# A minibinder for the Dickeya tail fiber assembly protein

The target is the tail fiber assembly protein from Dickeya.

Target sequence: MFYATDTGFTLECISNKQVPVTDEVWSELIQGQASGMVITTDHNGYPVLINAPQLTSSQAVANAQAMKSKLLSDAALVIAPFQDAVDLGMATDREVTLLAEWRNYRVLLNRVDTSTAPDITWPAPPAA

Starting binder sequence: SSPEFLKLFRQMYKIFKAVDPEYGEDFKREVERKIKGKSEKEQMRILEDQLEKFQVWIPRRNQ

The predicted pose of the binder on its target:
Amino acid sequence: MFYATDTGFTLECISNKQVPVTDEVWSELIQGQASGMVITTDHNGYPVLINAPQLTSSQAVANAQAMKSKLLSDAALVIAPFQDAVDLGMATDREVTLLAEWRNYRVLLNRVDTSTAPDITWPAPPAA
Amino acid sequence: SSPEFLKLFRQMYKIFKAVDPEYGEDFKREVERKIKGKSEKEQMRILEDQLEKFQVWIPRRNQ
């Protein structure tokens, strides 16, 4: 077996970045990976097992806040032209329906409590 | 089949079966089916393809 970060395991050496891995070491690495560990490389390029990285509570909340902010921005960009069409008396029946669906989505999205991250149920955007 | 092929096939089967018995049996059946009438180079490529497939599958089994 041969291993590098960019190739994974291969049966033959296909890159000069790869290191040789014995069958016994390969078995250990795979069993660890099957149990939820992650394969990384040491400073010499040899594969080793680590525990899977976990986000801290504050990192999970920060990620959720960024997602909520992005989704609110996206919704605003979709709603604005439909709202303009309604305000000008130019909206089609389809546009009125889409405006209502996107506004309902935005209401639900604003109500998302990001402090419960990563345990968050995100509202689904309206179908395209 | 070459002695190198048989050694690698047996080892992959042992390890895949240890991770998931059904996966190991499916791997064995698929390899035995695919190698019929193939050259040694083509048979080794079949094992390489199975190794790639396993590496994609194994992290997803825990999700």
């Amino acid at each position: 077996m041969f291993y590098a970060t960019d190739t994974g395991f291969t049966l033959e050496c296909i890159s000069n970045k790869q290191v040789p891995v014995t069958d016994e070491v390969w078995s250990e690495l795979i069993q660890g990976q099957a149990s939820g560990m992650v394969i990384t490389t040491d400073h010499n390029g040899y594969p080793v097992l680590i525990n899977a990285p976990q986000l801290t509570s504050s990192q999970a909340v920060a990620n959720a806040q960024a997602m909520k902010s992005k989704l609110l921005s996206d919704a605003a960009l979709v709603i604005a032209p439909f709202q303009d069409a309604v305000d000008l008396g130019m909206a089609t029946d389809r546009e009125v329906t889409l405006l209502a669906e996107w506004r309902n989505y935005r209401v639900l999205l604003n109500r998302v409590d990001t402090s419960t991250a990563p345990d968050i149920t995100w509202p689904a955007p309206p179908a395209a | 089949s070459s002695p190198e092929f048989l050694k690698l096939f047996r080892q992959m089967y042992k390890i895949f079966k240890a991770v998931d018995p059904e996966y190991g049996e499916d791997f064995k059946r698929e390899v035995e089916r695919k190698i019929k009438g193939k050259s040694e180079k083509e048979q080794m490529r079949i094992l390489e393809d199975q190794l790639e497939k396993f590496q994609v599958w194994i992290p997803r089994r825990n999700q």

None of these binders has been made or assayed, so all structures and effects on binding are predictions.

## The side chains of helix 1

The first variant, I15→V in the binder, is strongly favored by the calculation and becomes the reference, the design on which further substitutions are made and judged. Isoleucine and valine both rest against W26, S27 and I30 on a target helix, so the contacts alone do not explain the gain. Valine keeps the branched, nonpolar shape with one carbon fewer, which may let the helices fit together more comfortably.

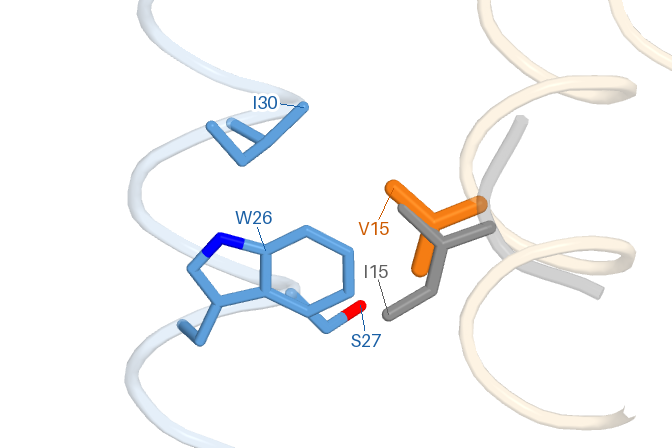
I15→V beside target W26, S27 and I30, with the old side chain gray, the new one orange and target residues blue. In every panel, a dashed line is a polar contact in that particular model; some don't hold up in repeat predictions, and the text doesn't count them.

K7→R + V15→M + V19→G is expected to hurt a great deal. In the reference, K7 grazes target D23, V15 lies against the target helix and V19 touches target A34, but the variant cannot be placed reliably. Methionine may crowd its site, and glycine removes a side chain and tends to weaken helices, though the blame cannot be assigned to any one substitution.

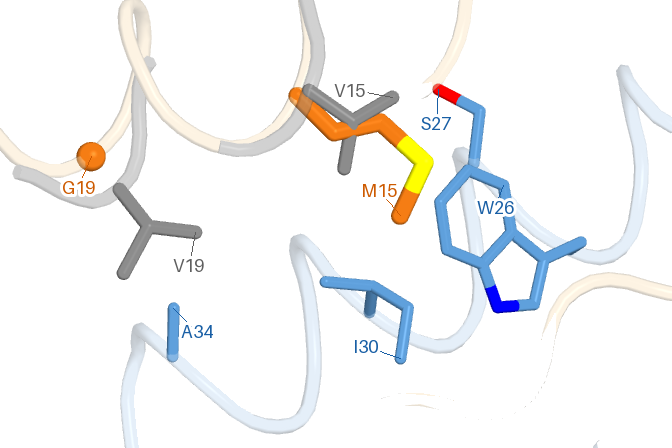
V15→M + V19→G, overlaid on the reference pose, with target W26, S27, I30 and A34.

The calculation also strongly disfavors V19→M alone. Valine sits against target A34, whereas with methionine no dependable binding arrangement emerges. Packing against a residue as small as alanine brings a side chain near the target backbone, so there may be little room for a longer one.

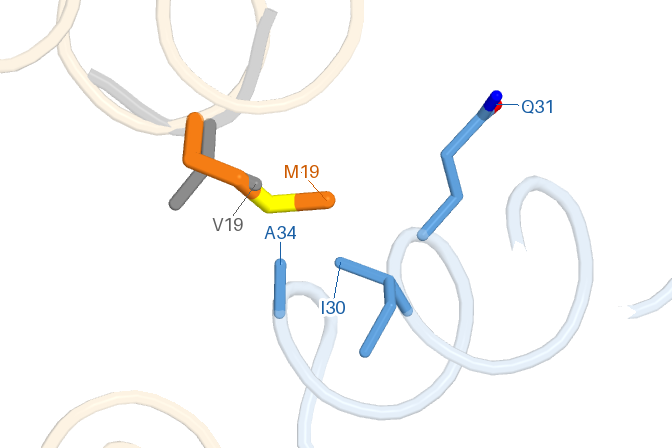
V19→M, overlaid on the reference pose, with target I30, Q31 and A34.

## Along helix 3

E48→L is expected to hurt badly. The binder's glutamate lies against target T10 and L11, where a strand runs into a loop, and hydrogen-bonds to the backbone of that L11. Leucine's side chain cannot make this bond, a plausible reason why the binder's placement becomes uncertain.

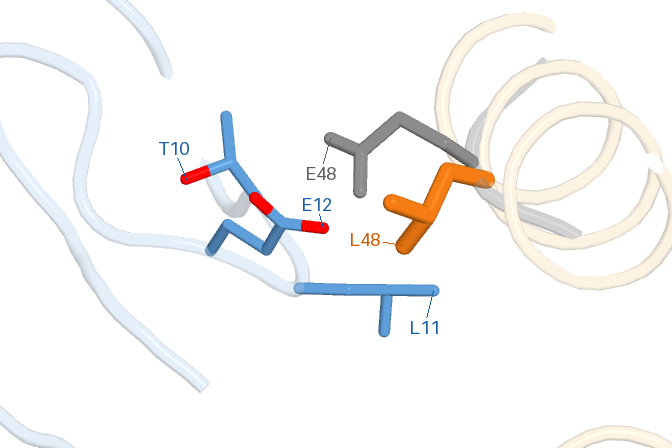
E48→L, superimposed on the reference pose, with target T10, L11 and E12.

Farther along the helix, I58→H is disfavored by the calculation. Isoleucine packs against target Q33 and A34, while histidine keeps the A34 contact and hydrogen-bonds to Q33. A new hydrogen bond need not be a net gain: polar groups give up water to form it, and here it may not repay the loss of nonpolar packing.

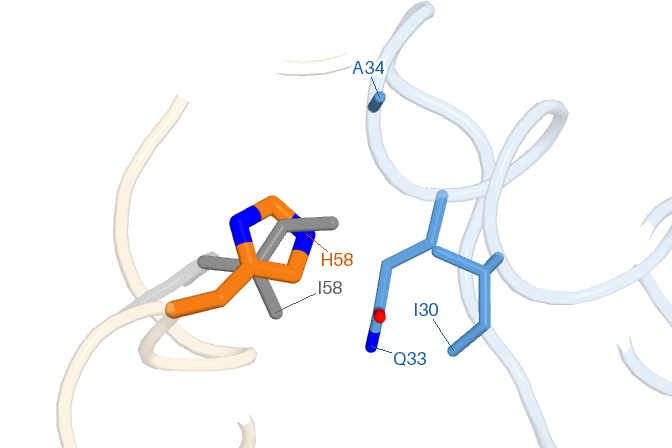
I58→H beside target I30, Q33 and A34.

I58→M is expected to make little difference, and the reference keeps isoleucine. Methionine covers target Q33 and A34 just as isoleucine does, suggesting that nonpolar contact matters more at this position than exact shape.

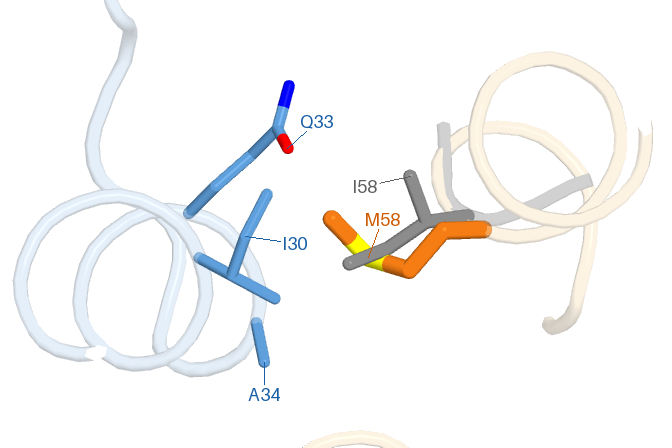
I58→M beside target I30, Q33 and A34.

The combination V19→Y + Q55→F + I58→S is strongly disfavored, and the calculation finds no convincing complex. Tyrosine adds bulk where V19 meets target A34, phenylalanine cannot keep Q55's hydrogen bond to the backbone of target F9, and serine offers little surface to target Q33 and A34. Any of these could contribute.

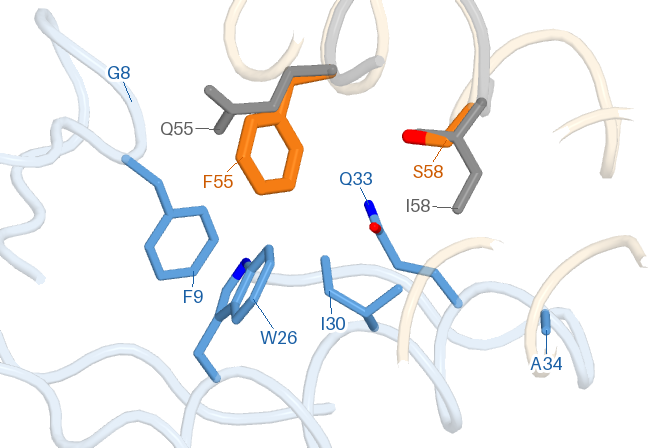
Q55→F + I58→S with target G8, F9, W26, I30, Q33 and A34.

E48→K + I58→Y + R61→W is likewise expected to hurt greatly. Lysine still touches target L11 but loses the backbone hydrogen bond and the contact with target T10. Tyrosine only skims target Q33 and A34, and tryptophan gives up R61's packing and backbone hydrogen bond at target A34. The binder's V19 also leaves A34, suggesting that the disturbance spreads beyond the substituted helix.

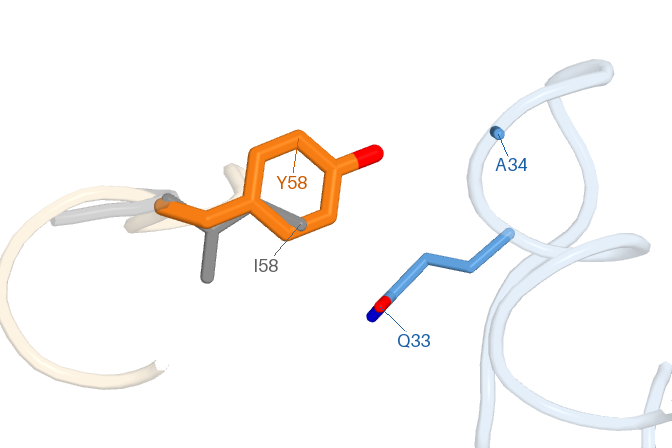
I58→Y beside target Q33 and A34, with the reference binder overlaid on the new pose.

## The N-terminal end of helix 1

The calculation strongly disfavors L6→K. The binder's L6 has no persistent contact with the target, yet the lysine variant has no reliable placement, so direct contacts do not account for the result. The leucine might support the binder's own fold, a job that a charged side chain would do poorly.

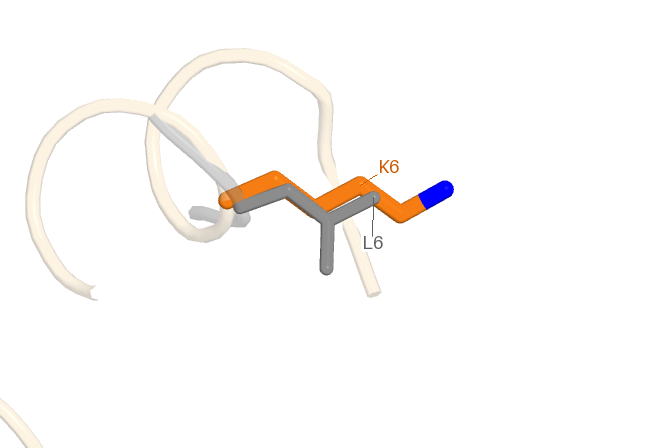
L6→K, overlaid on the reference pose, with no target residue near enough to draw.

Next door, K7→R is expected to help. Lysine hardly reaches target D23, but arginine forms a salt bridge with it, and the binder's Q11 gains a hydrogen bond to the backbone of the same aspartate. Arginine's longer reach and flat, charged tip probably suit this carboxylate better. R7 joins V15 in the new reference.

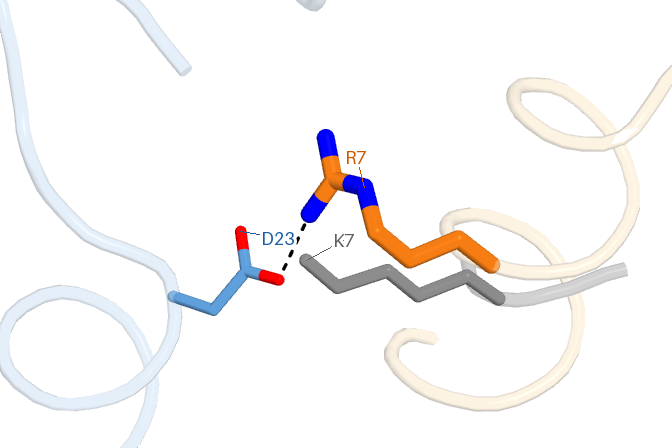
K7→R beside target D23.

## Around the target helix

Q55→W + I58→M + N62→W is strongly disfavored by the calculation. W55 spreads over target G8, F9 and I30, M58 reaches target I30 as well as Q33 and A34, and W62 leans on Q33 and A34 where asparagine only brushes A34. The binder's M12 also meets target W26. However, Q55's hydrogen bond to the backbone of target F9 is gone. That loss, or the added bulk, may outweigh the wider contact.

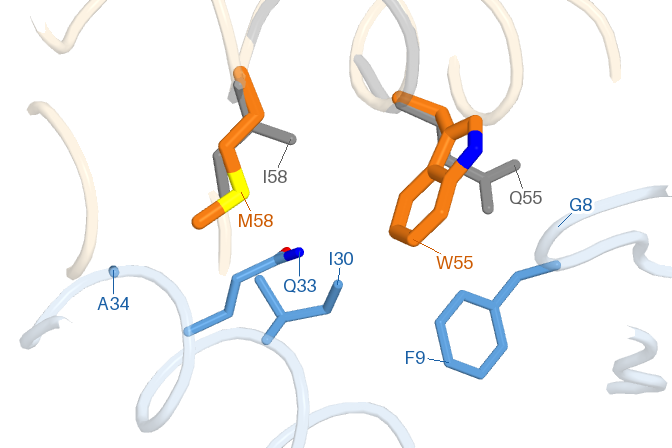
Q55→W + I58→M with target G8, F9, I30, Q33 and A34, the reference binder overlaid on the new pose.

V15→A + I58→L + R61→K is expected to hurt. Alanine keeps target W26 but loses S27 and I30, leucine preserves the packing at position 58, and lysine drops R61's hydrogen bond to the backbone of target A34. Elsewhere, binder M12 and F16 pick up target W26 and I30 respectively, while binder Q11 loses its hydrogen bond to target D23 and its contact with W26. Positions 15 and 61 look the likelier causes, although their effects are not separated here.

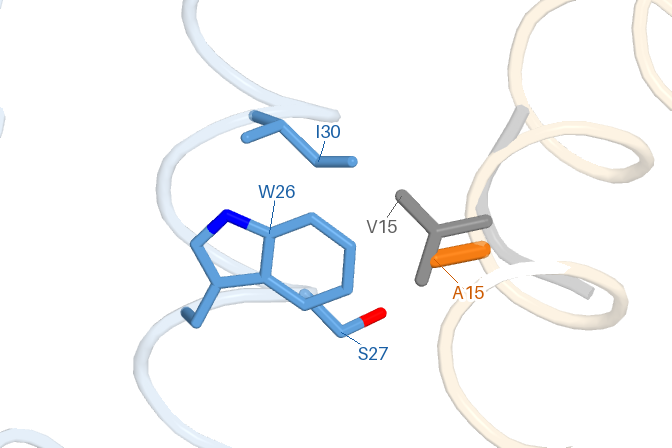
V15→A beside target W26, S27 and I30.

On its own, R61→A is disfavored by the calculation. Arginine donates a hydrogen bond to the backbone of target A34, whereas alanine makes no lasting contact. Backbone carbonyls near the end of a helix often lack partners, which may be why a long donor is useful here.

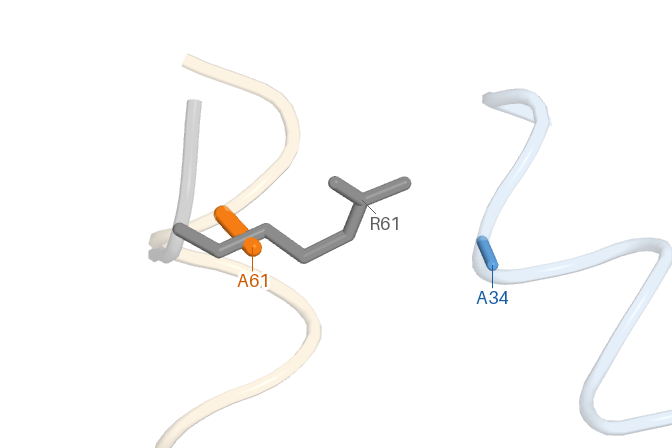
R61→A beside target A34.

V15→R is expected to hurt severely. Valine nestles among target W26, S27 and I30, and with arginine in its place the binder has no trustworthy position on the target. A long, charged side chain is probably both too large for this spot and costly to bury.

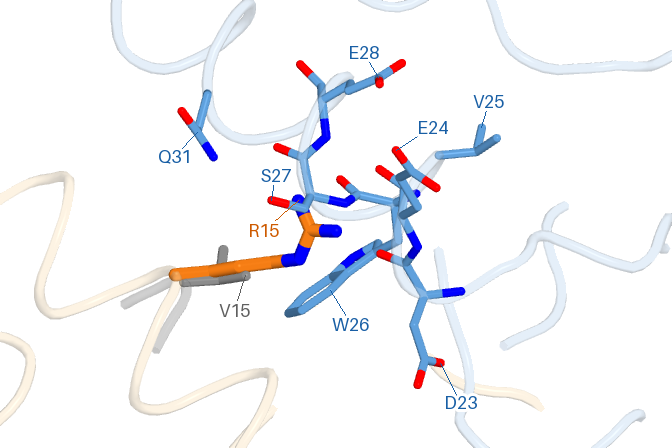
V15→R, overlaid on the reference pose, with target D23 through E28 and Q31.

The calculation disfavors R61→W. As with alanine, the hydrogen bond to the backbone of target A34 disappears and no stable contact replaces it. Since a small and a large replacement both fall short, arginine's reach and hydrogen bonding seem to matter more than its bulk.

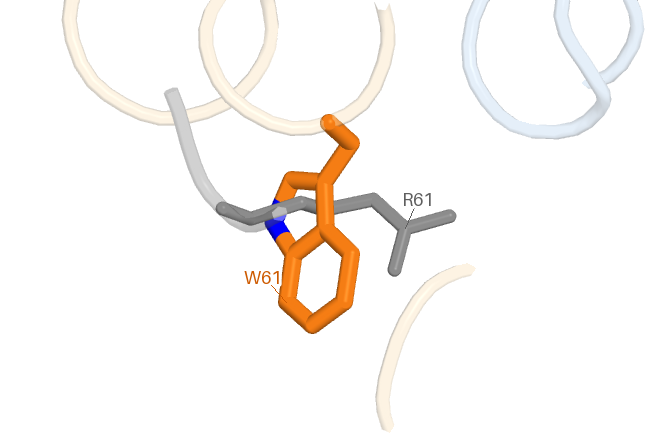
R61→W, with the reference binder overlaid on the new pose and no target residue near enough to draw.

## The target's strand and loop

E48→F is strongly disfavored by the calculation. The ring lies against target L11 and E12, and binder M12 and L51 gain contacts with target W26 and M1 respectively, but the hydrogen bond to the backbone of target L11 is lost. Leucine, lysine and phenylalanine all lack a side-chain hydrogen-bond acceptor, which points to that bond as glutamate's main contribution.

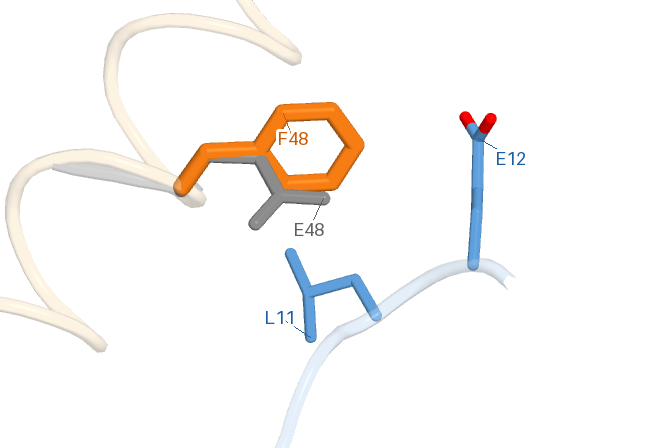
E48→F beside target L11 and E12, with the reference binder overlaid on the new pose.

## The target surface from D23 to A34

V19→A is expected to hurt. Valine's packing against target A34 gives way to glancing contacts with target I30, Q31 and A34. Binder M12 and L51 again pick up target W26 and M1, apparently without making up the difference. Taken with the methionine result, this suggests a narrow size range at position 19.

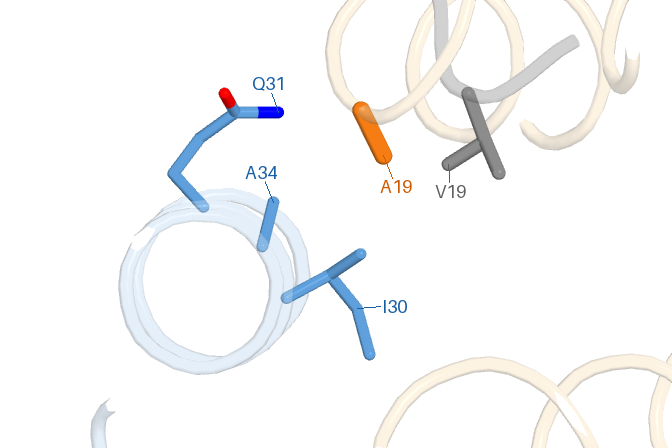
V19→A beside target I30, Q31 and A34.

For Q11→R + V15→Y + V19→F, the calculation is strongly unfavorable. In the reference, Q11 touches target D23 and W26 and bonds to the D23 backbone, while the valines fit against the same helix. The variant yields no well-defined complex. Aromatic rings at two apparently tight sites could hold the helices apart, though the arginine may also play a part.

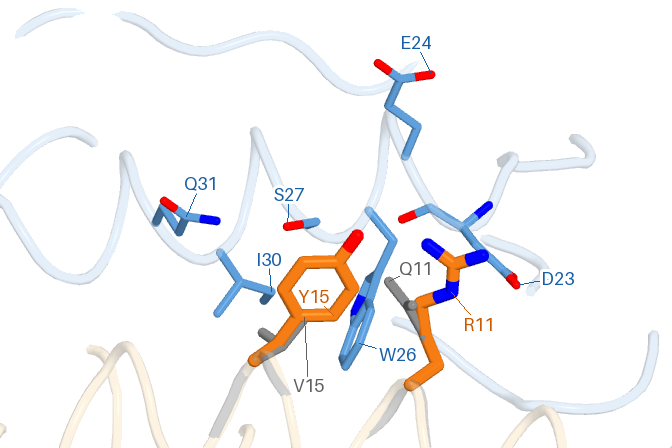
Q11→R + V15→Y, overlaid on the reference pose, with target D23, E24, W26, S27, I30 and Q31.

Q11→L + E52→Q + I58→L is expected to help, and all three substitutions enter the reference. The binder's new L11 gives up the backbone hydrogen bond but still lies against target D23 and W26, where a nonpolar side chain may suit the tryptophan ring. E52 has no consistent target contact, whereas Q52, whose amide can donate as well as accept, hydrogen-bonds to the backbone of target F9. L58 keeps the packing against target Q33 and A34. The gain belongs to the set, since no variant isolates its members.

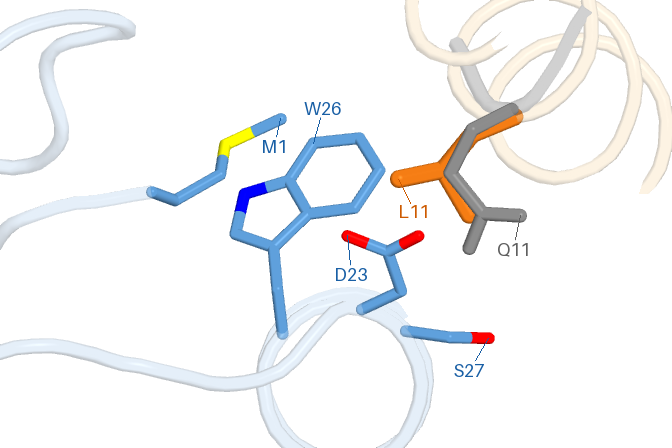
Q11→L beside target M1, D23, W26 and S27.

## The interface as a whole

The best design of the series carries K7→R + Q11→L + I15→V + E52→Q + I58→L. The calculation strongly favors it over the start and models its interface with confidence.

Final binder sequence: SSPEFLRLFRLMYKVFKAVDPEYGEDFKREVERKIKGKSEKEQMRILEDQLQKFQVWLPRRNQ

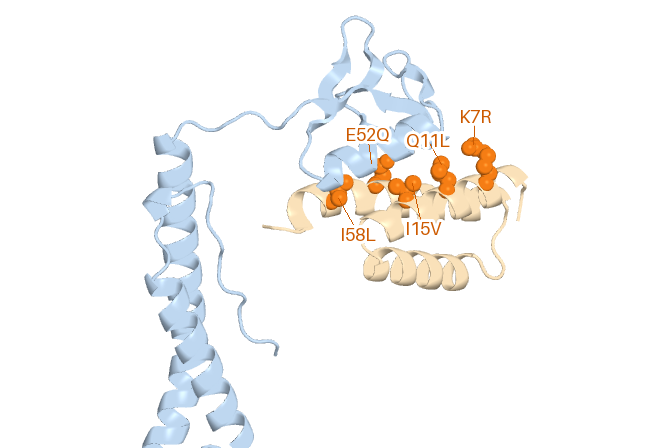
The whole final complex, with the target pale blue, the binder pale orange and the side chains that differ from the start as orange spheres.

Against the target helix, the predictions favor nonpolar side chains of closely matched size. Valine does best among the residues tried at binder positions 15 and 19, where every variant with something larger or smaller fares worse. Around them, binder L11 and F16 cover target W26, and binder F54 meets target I30. Position 58 appears more tolerant, accepting isoleucine, methionine or, in combination, leucine against target Q33 and A34.

Along the target's strand and loop, the predictions favor side chains that hydrogen-bond to the backbone: binder E48 to target L11, and binder Q52 and Q55 to target F9. The evidence is most direct for E48, since positions 52 and 55 change only alongside others. Binder L8 and L51 add nonpolar packing in this region, although neither is varied. At opposite ends of the target helix, arginines are favored, with binder R7 pairing with target D23 and binder R61 reaching the backbone of target A34.

The predictions argue against bulky or charged residues at position 15, large ones at 19, and lysine in place of the binder's L6, even though that leucine makes no regular contact with the target. They also disfavor trading the hydrogen bonds of E48 or R61, and possibly Q55, for hydrophobic bulk, even when the larger side chain touches more of the target.